Interviewer: The target is a DUF503 domain-containing protein from Eubacteriales: MCTVGFITIHIPYAQSLKEKRRVVKSVIARTIGKFSVSCIEADYCDLWQKAMIGIGYVSSDQGQADKIENRIRAFYEEFGEFEILDMSFEKFTV

The starting minibinder is: MSKEEEYEKLLEEIKEILKDLGKDDKFEEVVKQVKEKLGMGLKKVVLMLKVLKAALKNHLEKKKNN

Where do they meet?

Designer: On a target sheet. The binder's third helix covers hydrophobic V4, F6 and I40 and the flat spot around G54 and G56. Its second helix meets the target's E90, F92 and T93. All structures and binding outcomes here are computed, not measured.

Interviewer: What is your verdict on the binder changes V51→F + K62→R?

Designer: Very unfavourable; predicted binding falls sharply. V51 nestles among the target's V4, F6, I40, G54 and I55. Phenylalanine trades I55 for A42, and binder M48 loses target V4, suggesting crowding. Position 62 only grazes the target either way.

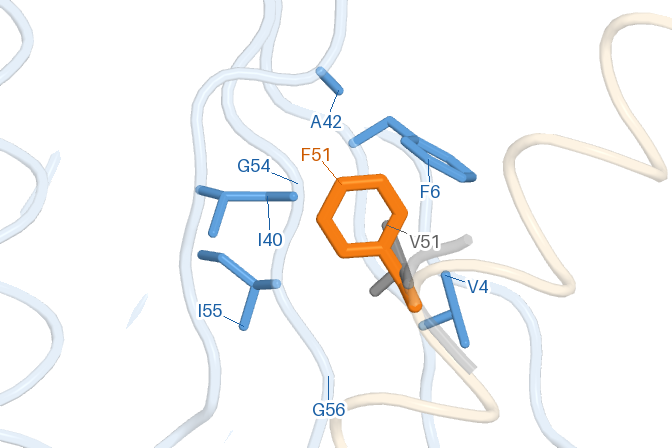
V51→F near target V4, F6 and I40, with the old side chain gray, the new one orange and the target blue. Each close-up shows one of several predicted models, with close polar atoms joined by dashes; the description keeps to bonds found in a majority of the models.

Interviewer: What do you expect from M48→W + K50→Y?

Designer: Likely weaker binding. Flexible M48 reaches the target's V4, F6, E90 and F92; the rigid tryptophan keeps only V4 and F92, so it may fit poorly. Position 50 still just brushes target I40.

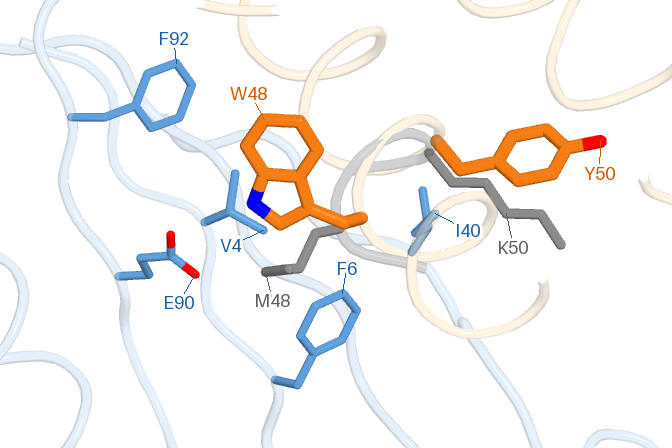
M48→W + K50→Y near target V4, F6, I40 and F92.

Interviewer: Is E6→Q + M48→I a stronger or weaker candidate?

Designer: Neither; it is predicted to be about equivalent. Isoleucine retains the target's F6 and F92, while binder L52 picks up target V4, perhaps compensating. Binder position 6 has no lasting contact. The starting design remains the running best.

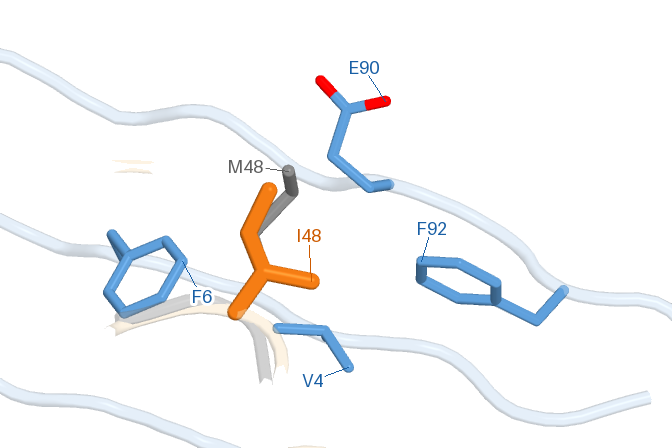
M48→I near target V4, F6 and F92.

Interviewer: K23→R + V51→T: good idea or bad?

Designer: Bad; modelled binding drops, although R23 gains a hydrogen bond to the target's V94 backbone. Threonine resembles valine in shape but loses target I40, and its hydroxyl probably suits this greasy patch poorly.

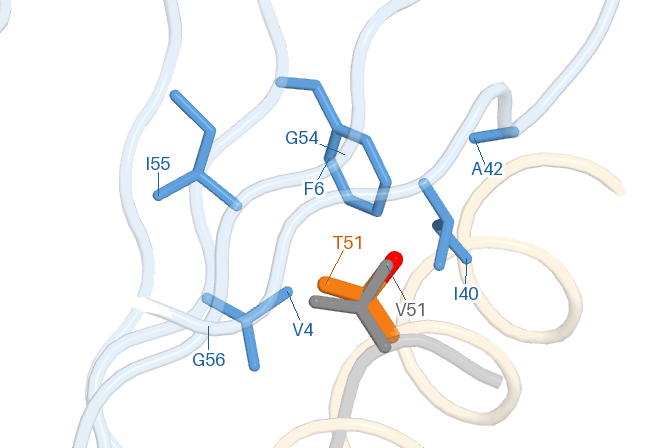
V51→T near target V4, F6 and I40.

Interviewer: Is A55→G + N58→G neutral?

Designer: Yes, roughly, in the prediction. A55 rests on target G56, while glycine only skims that area. Position 58 grazes target S38 either way, so little seems lost. The running best stands.

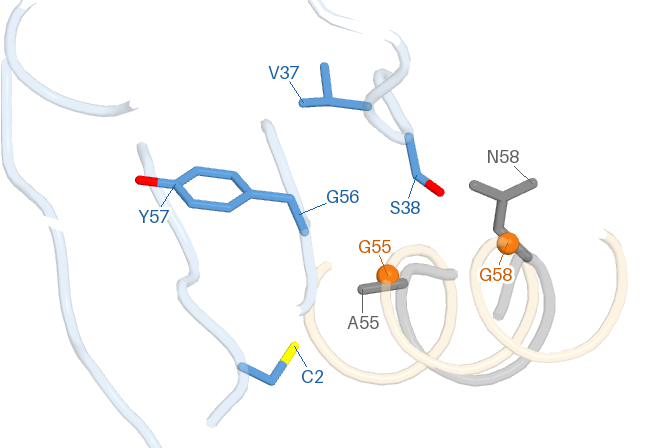
A55→G + N58→G near target S38 and G56.

Interviewer: How do you judge K37→L + L47→Y?

Designer: Predicted binding goes far down. Leucine cannot keep K37's salt bridge to target E90, and tyrosine loses L47's packing on target F6, retaining D43. Either loss could matter.

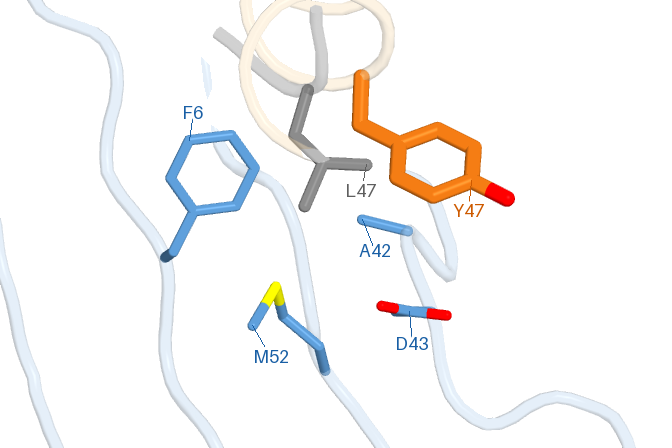
L47→Y near target F6 and D43.

Interviewer: How does A55→N + L56→I compare with the running best?

Designer: Likely much worse. Asparagine adds a hydrogen bond to the target's Y57 backbone, but binder A54 loses its backbone bond to target S38. The larger residue may displace the helix. Isoleucine also gives up L56's faint touch on target V94.

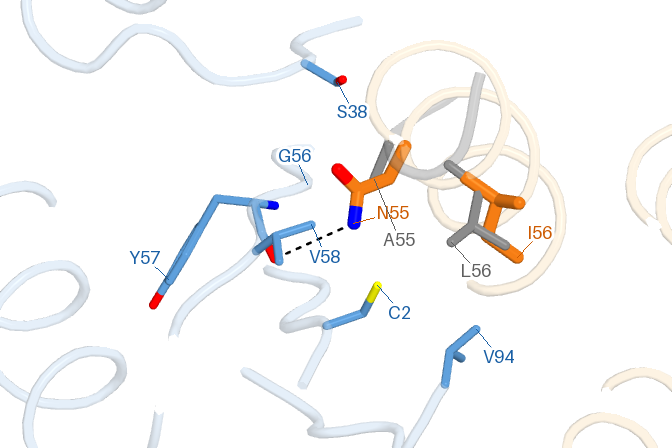
A55→N + L56→I near target S38, G56, Y57 and V94.

Interviewer: Stronger or weaker with V51→F + K62→S?

Designer: Much weaker, the prediction says. Phenylalanine again swaps target I55 for A42, and serine has no stable contact. A similar drop with different partners at 62 points to the bulky ring.

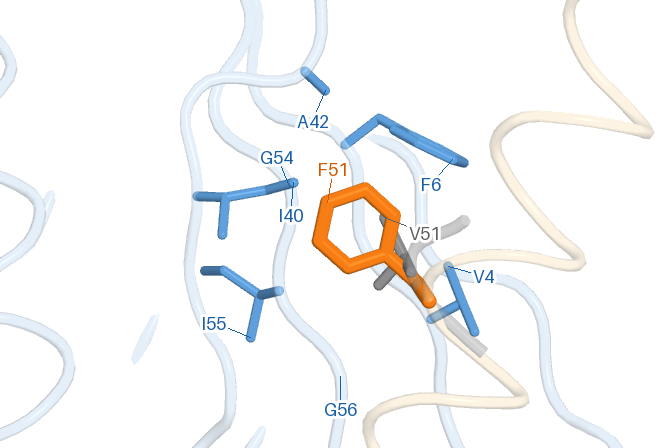
V51→F near target I40, A42 and I55.

Interviewer: Is K37→R + K44→R a good idea?

Designer: Yes, predicted affinity rises, making this the running best. R37 keeps the target's E90 salt bridge and F92 packing, and adds a hydrogen bond to its K91 backbone. R44 stays on target F6 and bonds to S88. Arginine's broad, donor-rich tip plausibly helps, though the credit cannot be divided.

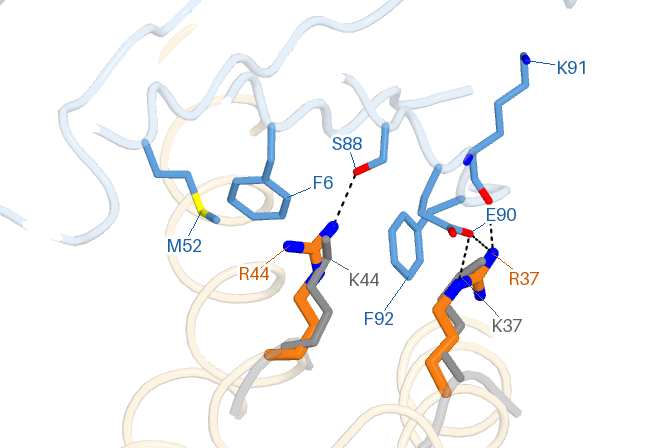
K37→R + K44→R near target F6, S88, E90 and K91.

Interviewer: Does K26→Y + A55→L leave binding unchanged?

Designer: No, it is predicted to be very detrimental. Tyrosine packs more fully on target V94, and leucine spreads onto the target's C2, S38 and V58. Yet binder A54 again loses its bond to S38, as with asparagine. Position 55 seems short of room.

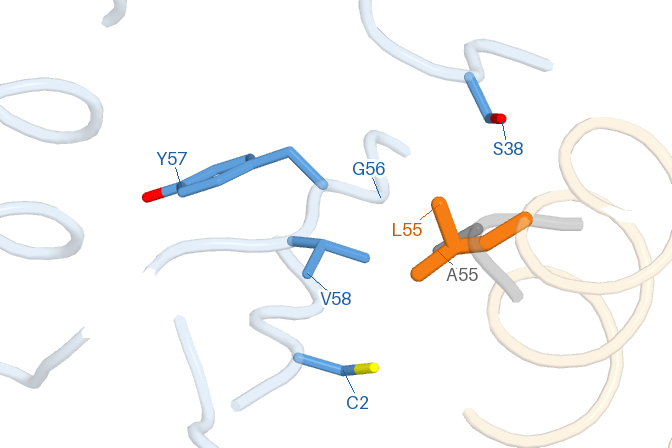
A55→L near target C2, S38, G56 and V58.

Interviewer: Your verdict on M40→N + H59→I?

Designer: Strongly unfavourable for computed binding. Asparagine loses M40's marginal contact with target E90, and isoleucine sits on target V58 as histidine does. Binder L52, A55 and L56 each lose some packing, but the contacts don't reveal which change is responsible.

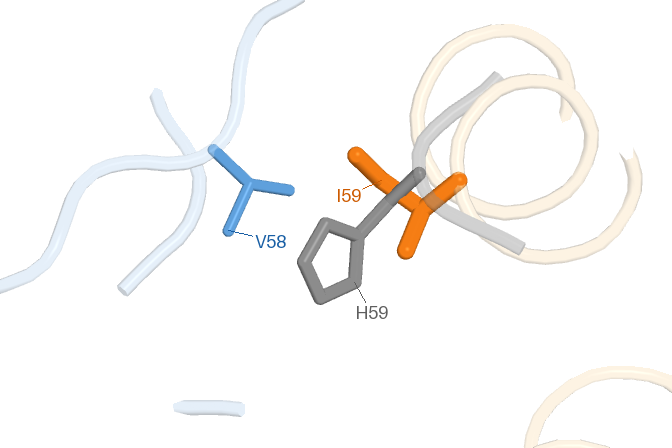
H59→I beside target V58.

Interviewer: What is the outlook for V34→M + L47→V?

Designer: Binding is likely badly impaired. Methionine improves contact with target F92, but the shorter valine, still on the target's F6 and A42, no longer reaches D43. Together with the tyrosine result, this suggests 47 favours leucine's size and shape.

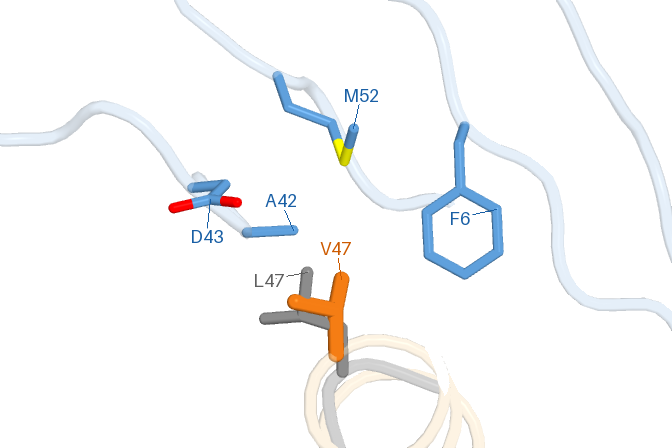
L47→V near target F6, A42 and D43.

Interviewer: Would L52→M + A54→L be stronger or weaker?

Designer: Stronger, by prediction, and both changes carry forward. L54 keeps the backbone bond to target S38 and adds hydrophobic packing on I40. Binder position 52 shifts from the target's C2 and V4 to F92, which binder M48 releases. Covering I40 may help, but neither change appears alone.

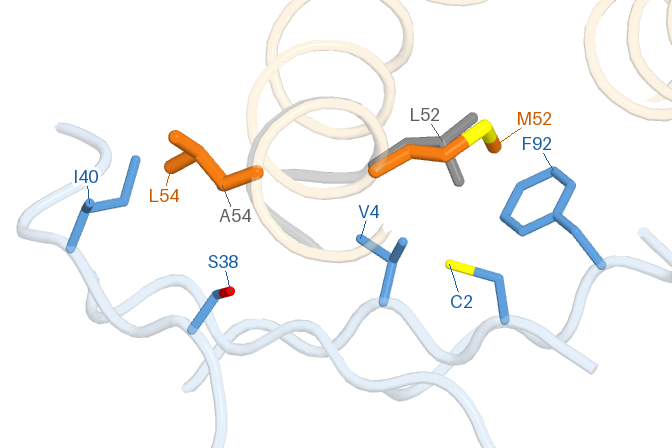
L52→M + A54→L near target C2, V4, S38, I40 and F92.

Interviewer: Good or bad: E4→P + K50→R?

Designer: Good; modelled affinity rises, and this becomes the running best. Binder position 4 has no settled target contact before or after, and R50 merely starts to brush target A42. The contacts don't explain the gain.

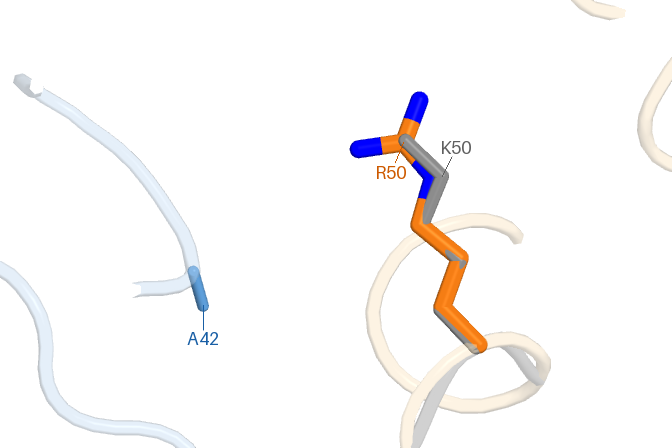
K50→R beside target A42.

Interviewer: Is E29→R + M52→R neutral?

Designer: No, predicted binding suffers greatly. R52 still meets target F92, but brings a charge into hydrophobic surroundings, which is probably costly. R29 loosens E29's contact with target T93, and binder Q33 and K23 lose their bonds to the target's T93 and V94 backbone.

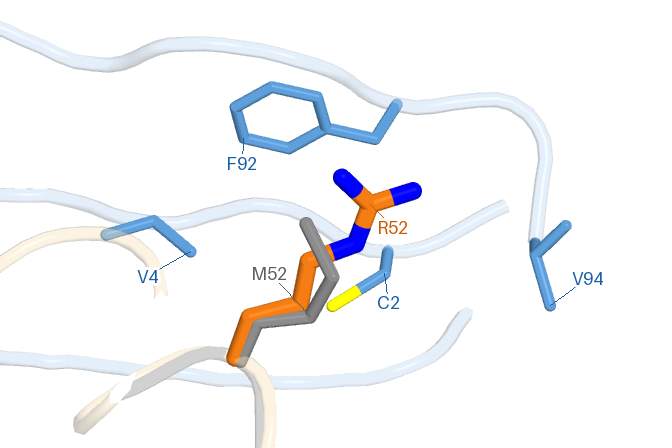
M52→R near target C2, V4, F92 and V94.

Interviewer: And your verdict on R37→E + H59→I?

Designer: Unfavourable; computed binding goes down. Glutamate gives up arginine's contacts with the target's E90, K91 and F92 and sets a negative charge beside E90, suggesting repulsion. I59 still rests on target V58, while binder K62 loses its bond to the target's S36 backbone.

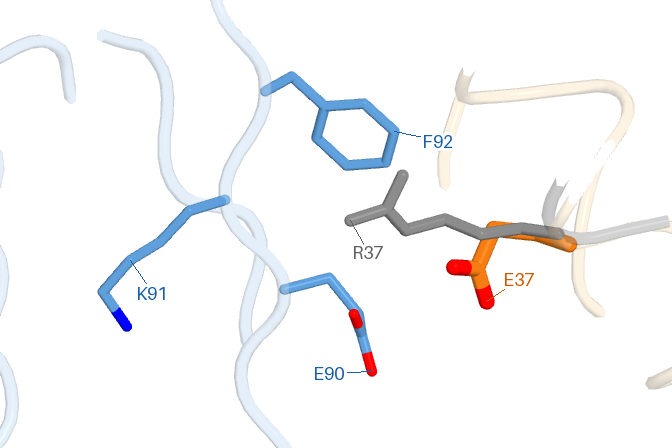
R37→E near target E90, K91 and F92.

Interviewer: Which design comes out best overall?

Designer: The one carrying E4→P + K37→R + K44→R + K50→R + L52→M + A54→L, predicted to bind far better than the start, with a confidently modelled interface: MSKPEEYEKLLEEIKEILKDLGKDDKFEEVVKQVKERLGMGLKRVVLMLRVMKLALKNHLEKKKNN

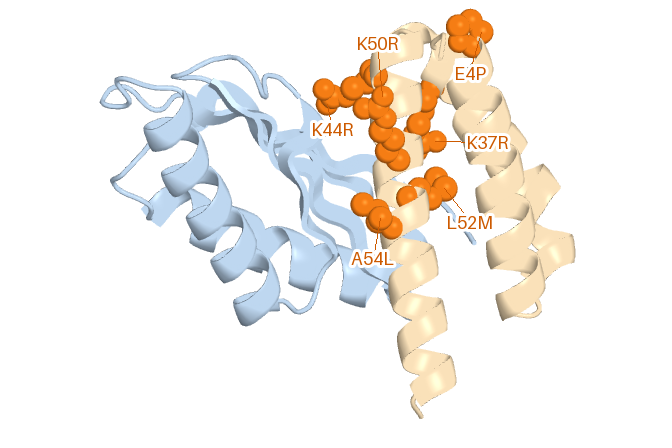
The final complex, target pale blue and binder pale orange, with changed side chains as orange spheres.

Interviewer: What does this target want from a binder?

Designer: The predictions favour a closely fitted hydrophobic helix face: binder L47, M48 and V51 over the target's V4 and F6, M52 on F92, and L54 on I40. Isoleucine seems tolerable at 48. Binder position 55 should stay tiny, apparently preserving the backbone bond from 54 to target S38.

Around that core, they favour binder R37 against target E90, R44 reaching S88, K43 paired with D43, and Q33 bonded to the T93 backbone. They disfavour aromatic rings at binder positions 47, 48 and 51, valine at 47, polarity at 51, arginine at 52, losing the positive charge at 37, and possibly replacing H59. Because the changes come in pairs, these individual preferences remain inferences.